Swapping side chains on a minibinder for a DUF6431 protein

The target is a bacterial DUF6431 domain-containing protein.

Target sequence: MIIIAKYKLIPDETDQNKLRVKSEEKSICPICLNEVLKVISSRNRRALNSKGENLIIVIRRLRCSACKKIHHELPDILVPYKRYLSSCIEAVVEGQGDGIPCENSSIYRFKRWFKVMAAHIKGSLASIAARKNSIIETGGETTLKAITLYVGERPGWLARAVRIVVNTNNWVHTRFAFMTC

Starting binder sequence: QKSLLEQVKEFMDDDDEEELLSLVMKSENDESYEEEAKEAILSFMPFVSPDELEEIFEEMKEEAKAKQ

Predicted complex (target, then binder):
Amino acid sequence: MIIIAKYKLIPDETDQNKLRVKSEEKSICPICLNEVLKVISSRNRRALNSKGENLIIVIRRLRCSACKKIHHELPDILVPYKRYLSSCIEAVVEGQGDGIPCENSSIYRFKRWFKVMAAHIKGSLASIAARKNSIIETGGETTLKAITLYVGERPGWLARAVRIVVNTNNWVHTRFAFMTC
Amino acid sequence: QKSLLEQVKEFMDDDDEEELLSLVMKSENDESYEEEAKEAILSFMPFVSPDELEEIFEEMKEEAKAKQ
């Protein structure tokens, strides 16, 4: 999985809710850091926006020429395998889900998912910061507040946090990084 | 006592389950979809061991066969 932050969304001529991602940055294999990735196919990703519209985001599938692993190249408006824009999930976890046109069961699932995931995100961000000698004191803060201290408090903090964790290969190999606290 | 697959499904709606099932069905003919299905599972519940992930994936394969 790779998340890009510089891109354009190009609407399909026949469907304004179908958007192709045109990358404006170089994707790097998060596993081996190889810079030669081959586009092998595309995938459609559904994502609900804040207006309740289902977008179809056309993403690239990239194969690393070195390790041969296949990566989805996601725009940072998406969270891996979530069918809602990152901004919608961010609003829900901040307790502002009432303005999001989704079922209450989906709101409950996102809050529950984030409770599990937030400790892992915080731990990954702290580990990355420690390697850069940029340790931030987060004692006494909520896990959500602690995350925003690492990535900034302004809107889009979830997208910034997820991108760092994904692009450092910490998203799918983190079972032993989460500890019950 | 919930199975591991049932625990993963607590984080999914019907459309999420349908999408995961589609990836698992495609994996029968293309191993790259097996890795995508496992990535999807980990994106819902990232706190499983490699052996637990294989168990969840095998349970999904059995579910896909039952629906064909």
């Amino acid at each position: 999985m790779i998340i890009i932050a510089k891109y354009k969304l190009i609407p399909d001529e026949t469907d304004q809710n179908k958007l192709r991602v045109k990358s404006e940055e170089k994707s790097i294999c998060p596993i081996c850091l190889n810079e030669v990735l081959k586009v092998i196919s595309s995938r459609n990703r559904r994502a609900l926006n804040s207006k309740g519209e289902n977008l179809i985001i056309v993403i690239r599938r990239l194969r690393c020429s070195a390790c041969k692993k296949i990566h989805h190249e996601l725009p940072d408006i998406l969270v891996p395998y979530k069918r809602y824009l990152s901004s919608c999930i961010e609003a829900v976890v901040e307790g502002q889900g009432d303005g999001i046109p989704c079922e209450n069961s989906s709101i409950y699932r996102f809050k529950r998912w984030f409770k599990v995931m937030a400790a892992h995100i915080k731990g990954s961000l702290a580990s990355i910061a420690a390697r850069k000698n940029s340790i931030i004191e987060t004692g006494g803060e909520t896990t959500l507040k602690a995350i925003t201290l690492y990535v900034g408090e302004r809107p889009g903090w979830l997208a910034r946090a997820v991108r760092i964790v994904v692009n450092t290969n910490n998203w799918v190999h983190t079972r032993f990084a989460f500890m019950t606290c | 006592q919930k199975s591991l697959l049932e625990q993963v499904k607590e984080f999914m709606d019907d459309d999420d389950e349908e999408e995961l099932l589609s990836l698992v069905m495609k994996s029968e003919n293309d191993e790259s979809y097996e890795e995508e299905a496992k990535e999807a599972i980990l994106s819902f519940m990232p706190f499983v061991s490699p052996d637990e992930l294989e168990e969840i994936f095998e349970e999904m394969k059995e579910e896909a066969k039952a629906k064909q």

All structures and binding outcomes here are computed estimates that no experiment has tested.

Q: The starting binder is our first working design. Its Asp16, in helix 2, forms a salt bridge with target Arg83, and loop residue Ser49 grazes target Arg175. What is the expected effect of Asp16→Met + Ser49→Glu?

A: Binding is likely impaired, so neither swap stays. The variant has no reliable modelled placement on the target. Methionine cannot pair with arginine's positive charge, which may contribute.

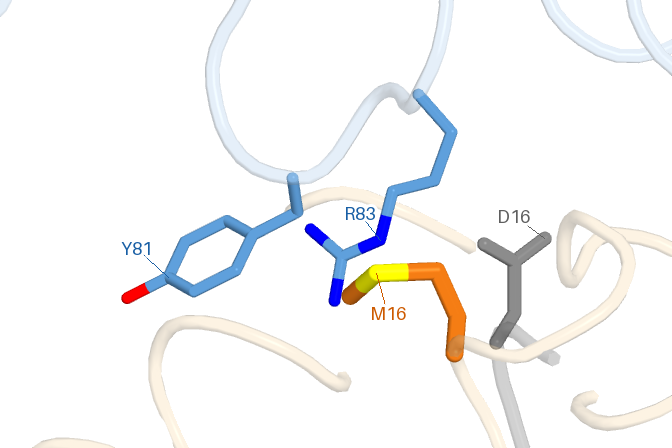
Asp16→Met near target Tyr81 and Arg83, with the old side chain gray, the new one orange and target residues blue. Throughout, dashed lines are the polar contacts of just the one model drawn; the text follows the consensus of the predictions, so the two can differ.

Q: Binder Glu36, in helix 3, pairs with target Arg43 and Arg61 and hydrogen-bonds to His72. Loop residue Val48 brushes target Arg175. Does Glu36→Arg + Val48→Ala make the binder stick better?

A: No, predicted binding is far worse, and the fit becomes uncertain. Placing a positive charge among target arginines probably turns attraction into repulsion.

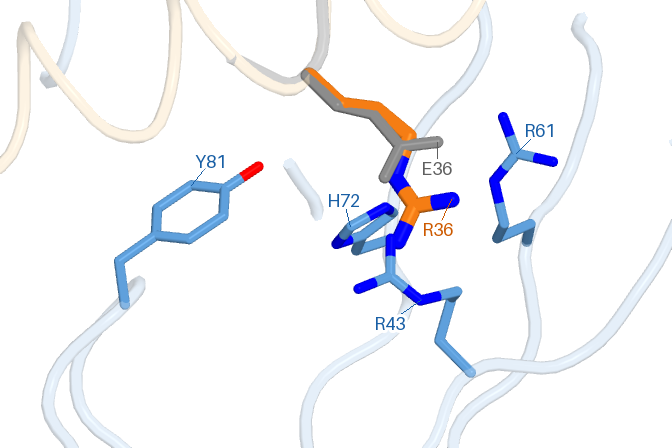
Glu36→Arg laid onto the earlier pose, near target Arg43, Arg61 and His72.

Q: Binder loop residue Asp13 forms a salt bridge with target Arg83. Ser43, in helix 3, rests on target Tyr81 and makes a backbone hydrogen bond with Trp113. Does the Asp13→Trp + Ser43→Leu variant hold on more tightly?

A: Seemingly not; its predicted grip loosens greatly, leaving no dependable arrangement. Both swaps replace small polar side chains with bulky hydrophobic ones, so either could crowd the interface.

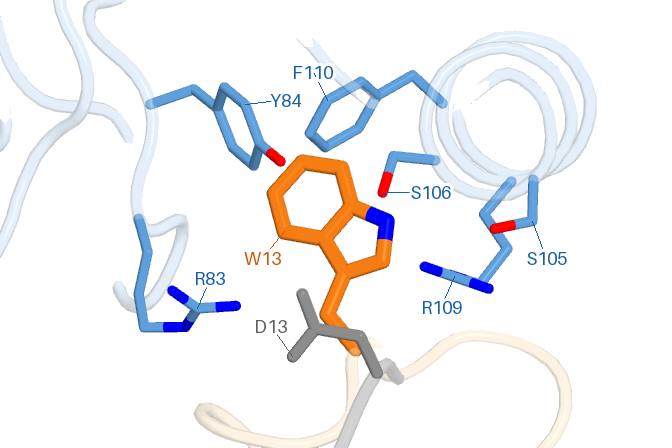
Asp13→Trp laid onto the earlier pose, near target Arg83, Tyr84 and Ser106.

Q: Binder Phe11, in helix 1, lies against target Arg112 and Trp113, while Asp16 pairs with target Arg83. Following Phe11→Tyr + Asp16→Gln, how does binding compare with the working design?

A: It is predicted to be much worse, with no trustworthy placement. Removing Asp16's charge is again a suspect, though tyrosine's hydroxyl may also suit its surroundings poorly.

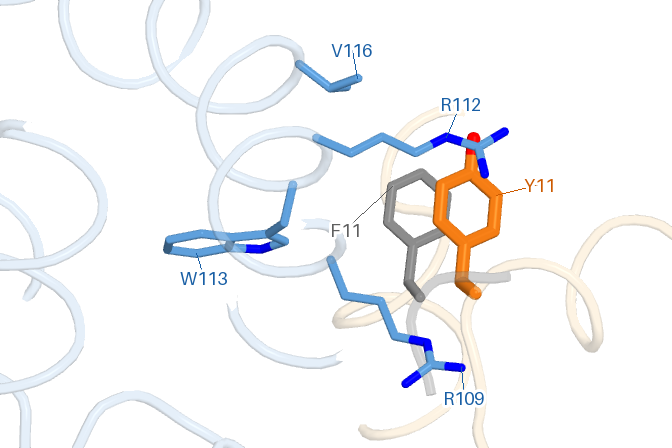
Phe11→Tyr near target Arg112, Trp113 and Val116.

Q: Binder Ala40, in helix 3, sits on target Tyr81, and loop residue Phe47 touches target Val116 and His120. Would you expect Ala40→Leu + Phe47→Tyr to destabilise the complex?

A: Yes, it is likely destabilised severely, and its geometry is unresolved. Leucine may not fit where alanine's methyl group meets the ring, but the tyrosine's share is unknown.

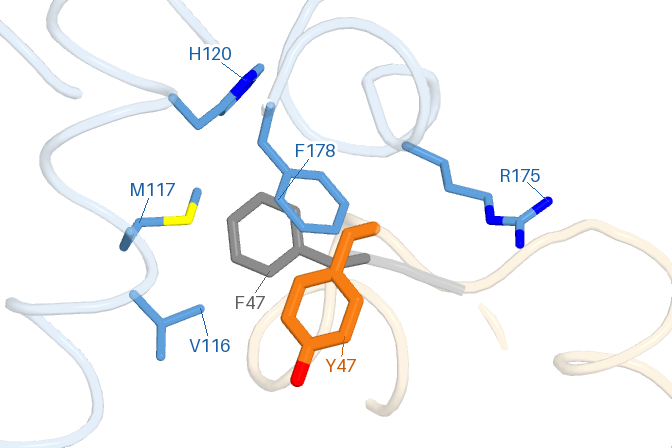
Phe47→Tyr laid onto the earlier pose, near target Val116, Met117 and His120.

Q: Binder Glu10, in helix 1, only skims target Arg109 and Arg112. Asp15, in helix 2, forms salt bridges with target Arg46 and Arg83. What outcome is expected from Glu10→Gln + Asp15→Asn?

A: Binding is likely much impaired, and no clear docking emerges. Amides keep roughly the shape of the acids but lack their charge, suggesting that this arginine-rich surface favors a negative partner.

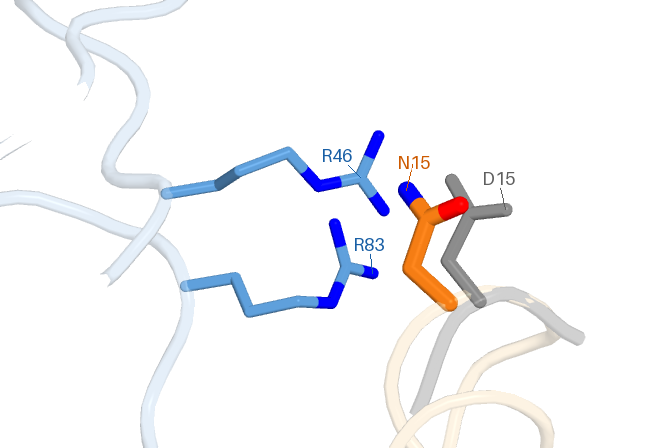
Asp15→Asn laid onto the earlier pose, near target Arg46 and Arg83.

Q: Binder Asp16 pairs with target Arg83. Glu39, in helix 3, touches target Met1 and hydrogen-bonds to Tyr81. Does Asp16→Phe + Glu39→Ile help the binder stick?

A: No, modelled binding falls sharply, with no credible fit. More negative charge is lost, and branched isoleucine may sit poorly in the helix. The working design is still the starting binder.

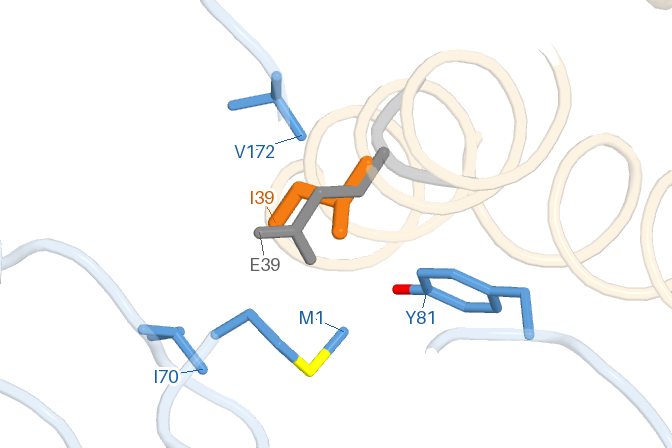
Glu39→Ile laid onto the earlier pose, near target Met1, Tyr81 and Val172.

Q: Binder Lys26, in helix 2, has no lasting target contact, and Phe47 lies on target Val116 and His120. Does the Lys26→Glu + Phe47→His variant grip more tightly?

A: Seemingly yes, by prediction, and both swaps enter the working design. Glu26 forms a salt bridge with target Arg43, which binder Glu36 gives up, while His47 only brushes target Val116. Reversing a charge near arginine plausibly helps, though neither swap is tested alone.

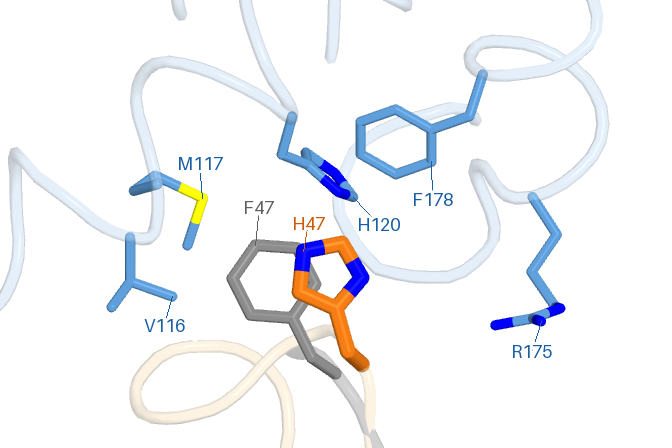
Phe47→His near target Val116, Met117 and His120.

Q: In binder helix 3, Leu42 rests against target Val172 and His173, and Phe44 lightly touches target Tyr81, Lys82 and Trp113. After Leu42→Ile + Phe44→Trp, how does the binder compare?

A: It is predicted to bind far worse and has no settled position. Both side chains remain hydrophobic, so shape may be the problem: isoleucine branches nearer the backbone, and tryptophan needs more room.

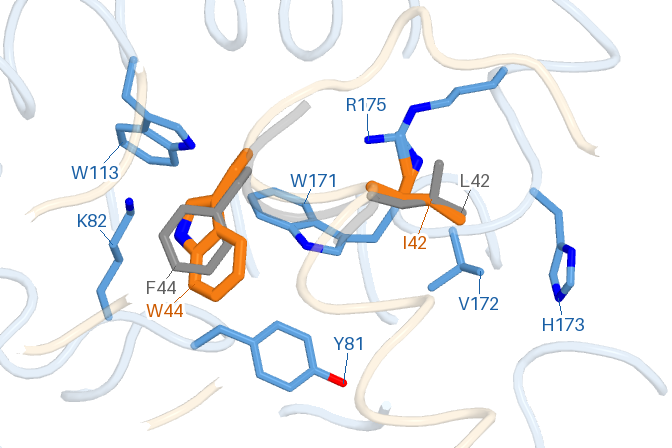
Leu42→Ile + Phe44→Trp near target Tyr81, Trp113 and Val172.

Q: Binder Leu23, in helix 2, leans on target Arg43, and His47 grazes target Val116. Would you expect Leu23→Asp + His47→Glu to destabilise the complex?

A: Yes, a large loss is predicted, with no reliable arrangement. Extra acid evidently does not help everywhere. Aspartate removes leucine's packing surface and supports helices poorly, while a valine offers glutamate no charge partner.

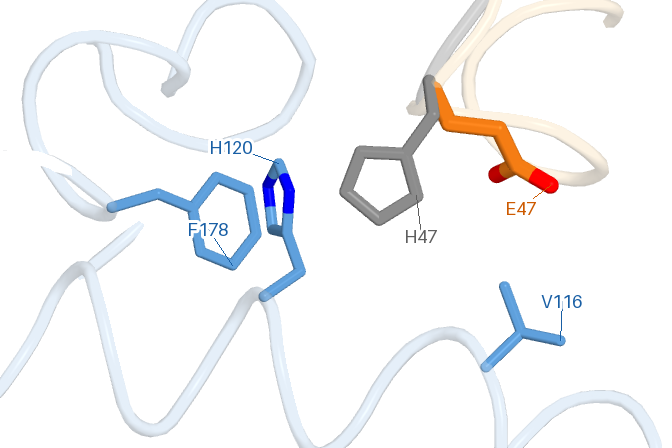
His47→Glu laid onto the earlier pose, near target Val116, His120 and Phe178.

Q: Binder Asp16 still pairs with target Arg83, and Glu35, in helix 3, makes slight contact with target Lys69. What is the expected outcome of Asp16→Gln + Glu35→Asn?

A: Binding is likely far weaker, and the placement is uncertain. Every variant that neutralises Asp16 has fared worse, which suggests its charge matters, although each carries a second swap.

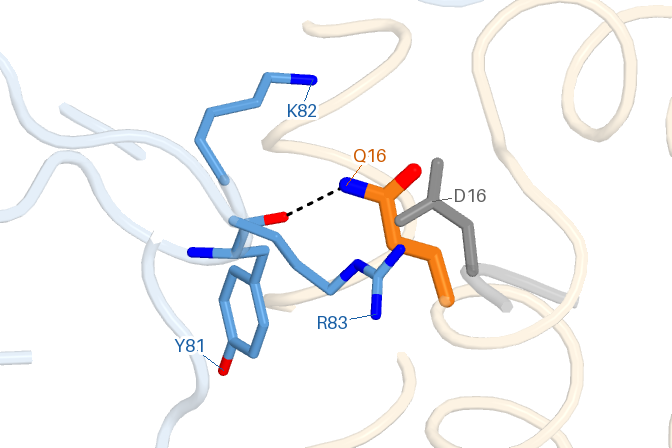
Asp16→Gln near target Tyr81, Lys82 and Arg83.

Q: Neither binder Ser22, in helix 2, nor Lys67, in helix 4, touches the target consistently. Does Ser22→Glu + Lys67→Arg make the binder stick better?

A: Yes, predicted binding improves, and both swaps join the working design. Glu22 reaches target Arg43 and Arg83 through salt bridges, while Arg67 makes no steady contact, making Glu22 the likelier contributor. The binder also shifts: its Asp13 trades target Arg83 for a hydrogen bond to Ser106, and its Glu10 gains a backbone hydrogen bond with target Arg109. Binder Phe11 leaves target Trp113, and binder Asp15 loses its bridge to Arg46.

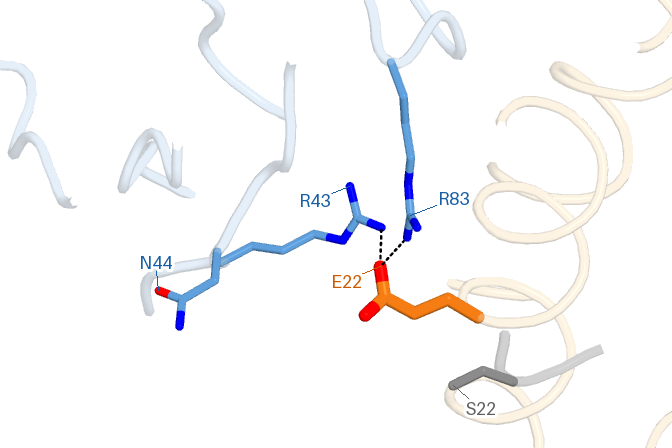
Ser22→Glu near target Arg43, Asn44 and Arg83.

Q: Binder Leu23 now rests on target Tyr81, and Asp51, in helix 4, has no steady target contact. Does the Leu23→Ile + Asp51→Ser variant hold on more tightly?

A: Seemingly not; its modelled grip is far looser, so it is set aside. Ile23 touches target Tyr81 and Arg43, and Ser51 stays clear, so the contacts do not explain the loss. Isoleucine, like aspartate, favors helices less than leucine does, which might matter.

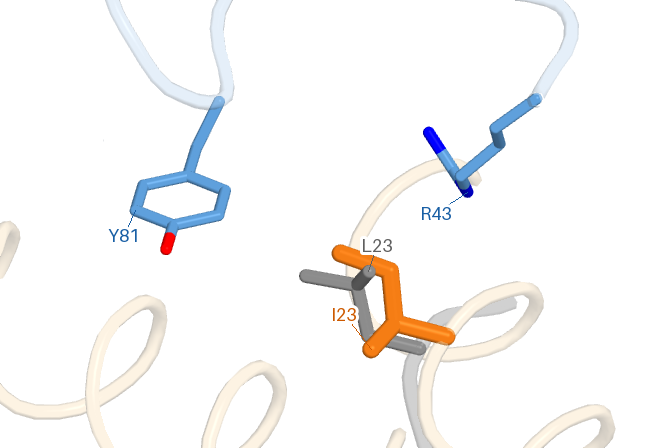
Leu23→Ile near target Arg43 and Tyr81.

Q: In binder helix 3, Tyr33 lies against target Arg43, Arg61 and His72, and Phe44 against target Lys82 and Trp113. How does binding compare after Tyr33→Glu + Phe44→Tyr?

A: It is predicted to be much worse. Glu33 forms a salt bridge with target Arg61, and Tyr44 hydrogen-bonds to the backbone of target Tyr81, but the former ring contacts disappear. Binder Asp13 also leaves target Ser106. The new polar bonds probably cannot repay the lost packing.

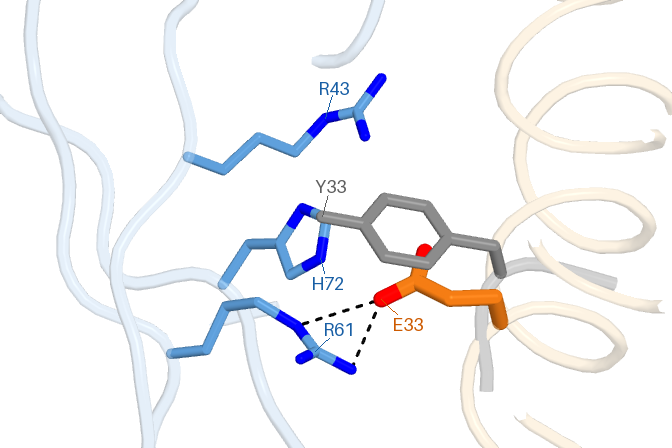
Tyr33→Glu near target Arg43, Arg61 and His72.

Q: Binder Lys2, in the opening loop, and Val8, in helix 1, make no steady target contact. Would you expect Lys2→Leu + Val8→Leu to destabilise the complex?

A: No, it is likely stabilised, and the working design takes both swaps. Neither leucine contacts the target steadily, so the effect appears indirect. Binder Phe11 regains target Trp113 and binder Asp13 hydrogen-bonds to target Tyr84, although binder Glu10 loses its bond to target Arg109. Leucine may steady helix 1 better than valine, and losing a lysine reduces positive charge.

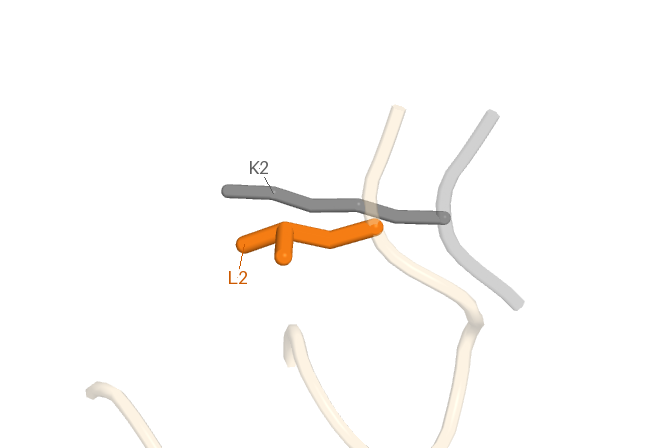
Lys2→Leu, with no target residue near enough to draw.

Q: Binder Met25, in helix 2, and Asp51 both lack steady target contacts. What is expected of Met25→Ala + Asp51→Ser?

A: Binding is likely impaired greatly, and both swaps are dropped. Neither new residue engages the target, yet the binder moves. Its Phe11 leaves target Trp113 and Val116, while its Asp13, Asp15 and Asp16 bridge to target Arg83. Methionine may support the fold, but Asp51→Ser also appears in an earlier large loss and could be responsible.

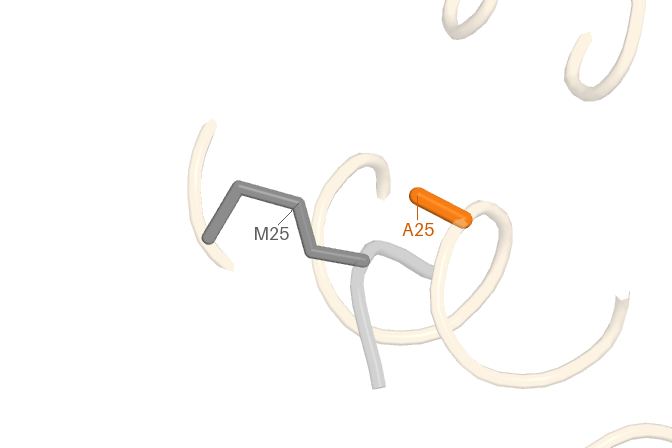
Met25→Ala, with no target residue near enough to draw.

Q: Binder Asp13 hydrogen-bonds to target Tyr84 and Ser106 and touches Phe110. Glu19, in helix 2, forms salt bridges with target Arg43, Arg45 and Arg83. Does Asp13→Glu + Glu19→Asp improve sticking?

A: No, computed binding is far worse despite the unchanged charge. Glu13 keeps the hydrogen bonds and pairs with target Arg83 but leaves Phe110. The shorter Asp19 pairs with target Arg46 in place of its former partners, and binder Asp15 loses target Tyr84. Side-chain reach probably matters as well as charge.

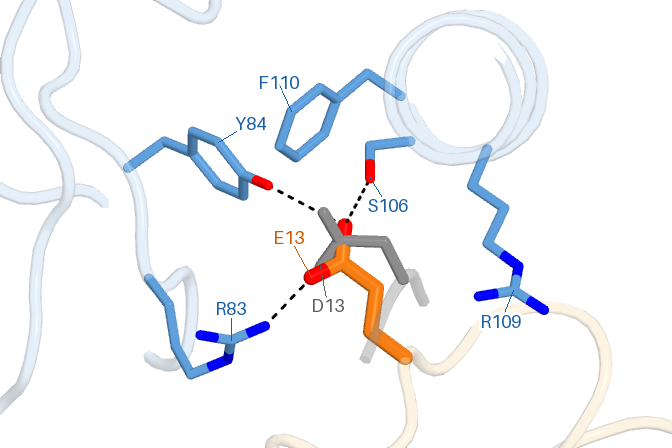
Asp13→Glu near target Arg83, Tyr84, Ser106 and Phe110.

Q: Binder Phe11 lies against target Arg112, Trp113 and Val116, and Glu39 against target Tyr81 and Val172. Does the Phe11→Leu + Glu39→His variant grip more tightly?

A: Seemingly not; its predicted grip stays similar, and the working design is unchanged. His39 keeps the same partners, while Leu11 merely skims target Arg109 and Arg112. Both positions may tolerate some change, or the effects may cancel.

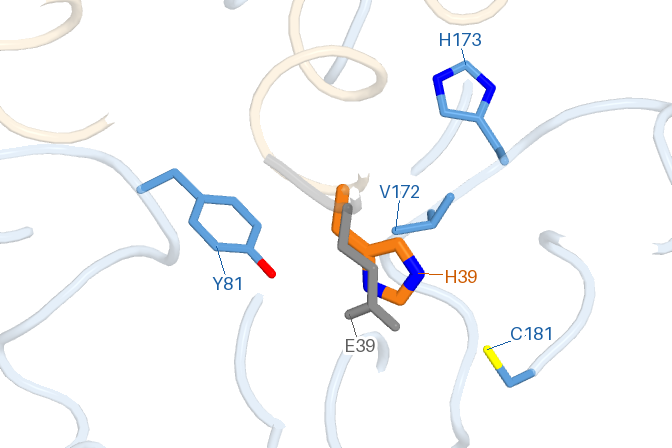
Glu39→His near target Tyr81, Val172 and His173.

The best design carries Lys2→Leu + Val8→Leu + Ser22→Glu + Lys26→Glu + Phe47→His + Lys67→Arg. It is predicted to bind far better than the starting binder, with a confidently modelled interface.

Final binder sequence: QLSLLEQLKEFMDDDDEEELLELVMESENDESYEEEAKEAILSFMPHVSPDELEEIFEEMKEEAKARQ

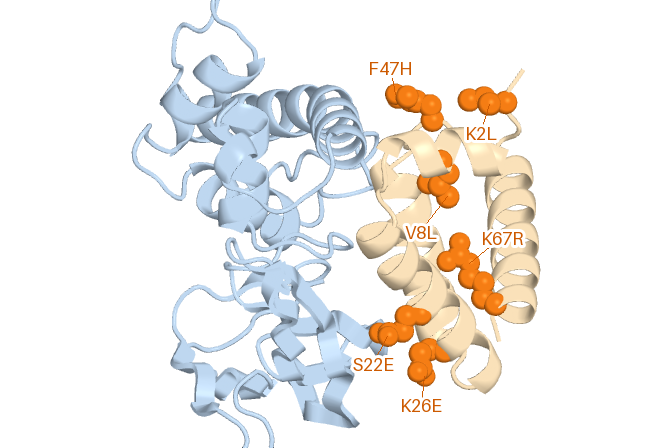
The final complex, with the target pale blue, the binder pale orange and side chains that differ from the start as orange spheres.

The predictions favor well-placed acids facing this target's basic surface, though paired swaps leave individual credit uncertain. In binder helix 2, Glu19 and Glu22 reach target Arg43 and Arg83, Glu18 adds to the pairing with Arg83, and Asp16 ends up with target Lys82. Binder Asp30 and Glu35 meet target Arg61 and Lys69. The short acids at binder positions 13 and 15 hydrogen-bond to target Tyr84, with Asp13 also reaching Ser106.

They also favor close packing around target Tyr81, supplied by binder Leu23, Phe44 and the small Ala40 and Ser43. Binder Tyr33 offers a ring to target Arg43, Arg61 and His72, and binder Leu42 a hydrophobic contact to target Val172. Binder positions 11 and 39 appear more flexible.

The modelled outcomes argue against neutralising Asp16, putting a positive charge at position 36, enlarging positions 40, 43 or 44, exchanging the acid lengths at 13 and 19, or trading packing for a salt bridge. Binder positions outside the interface deserve care too, since swaps there accompany both a predicted gain and a large predicted loss.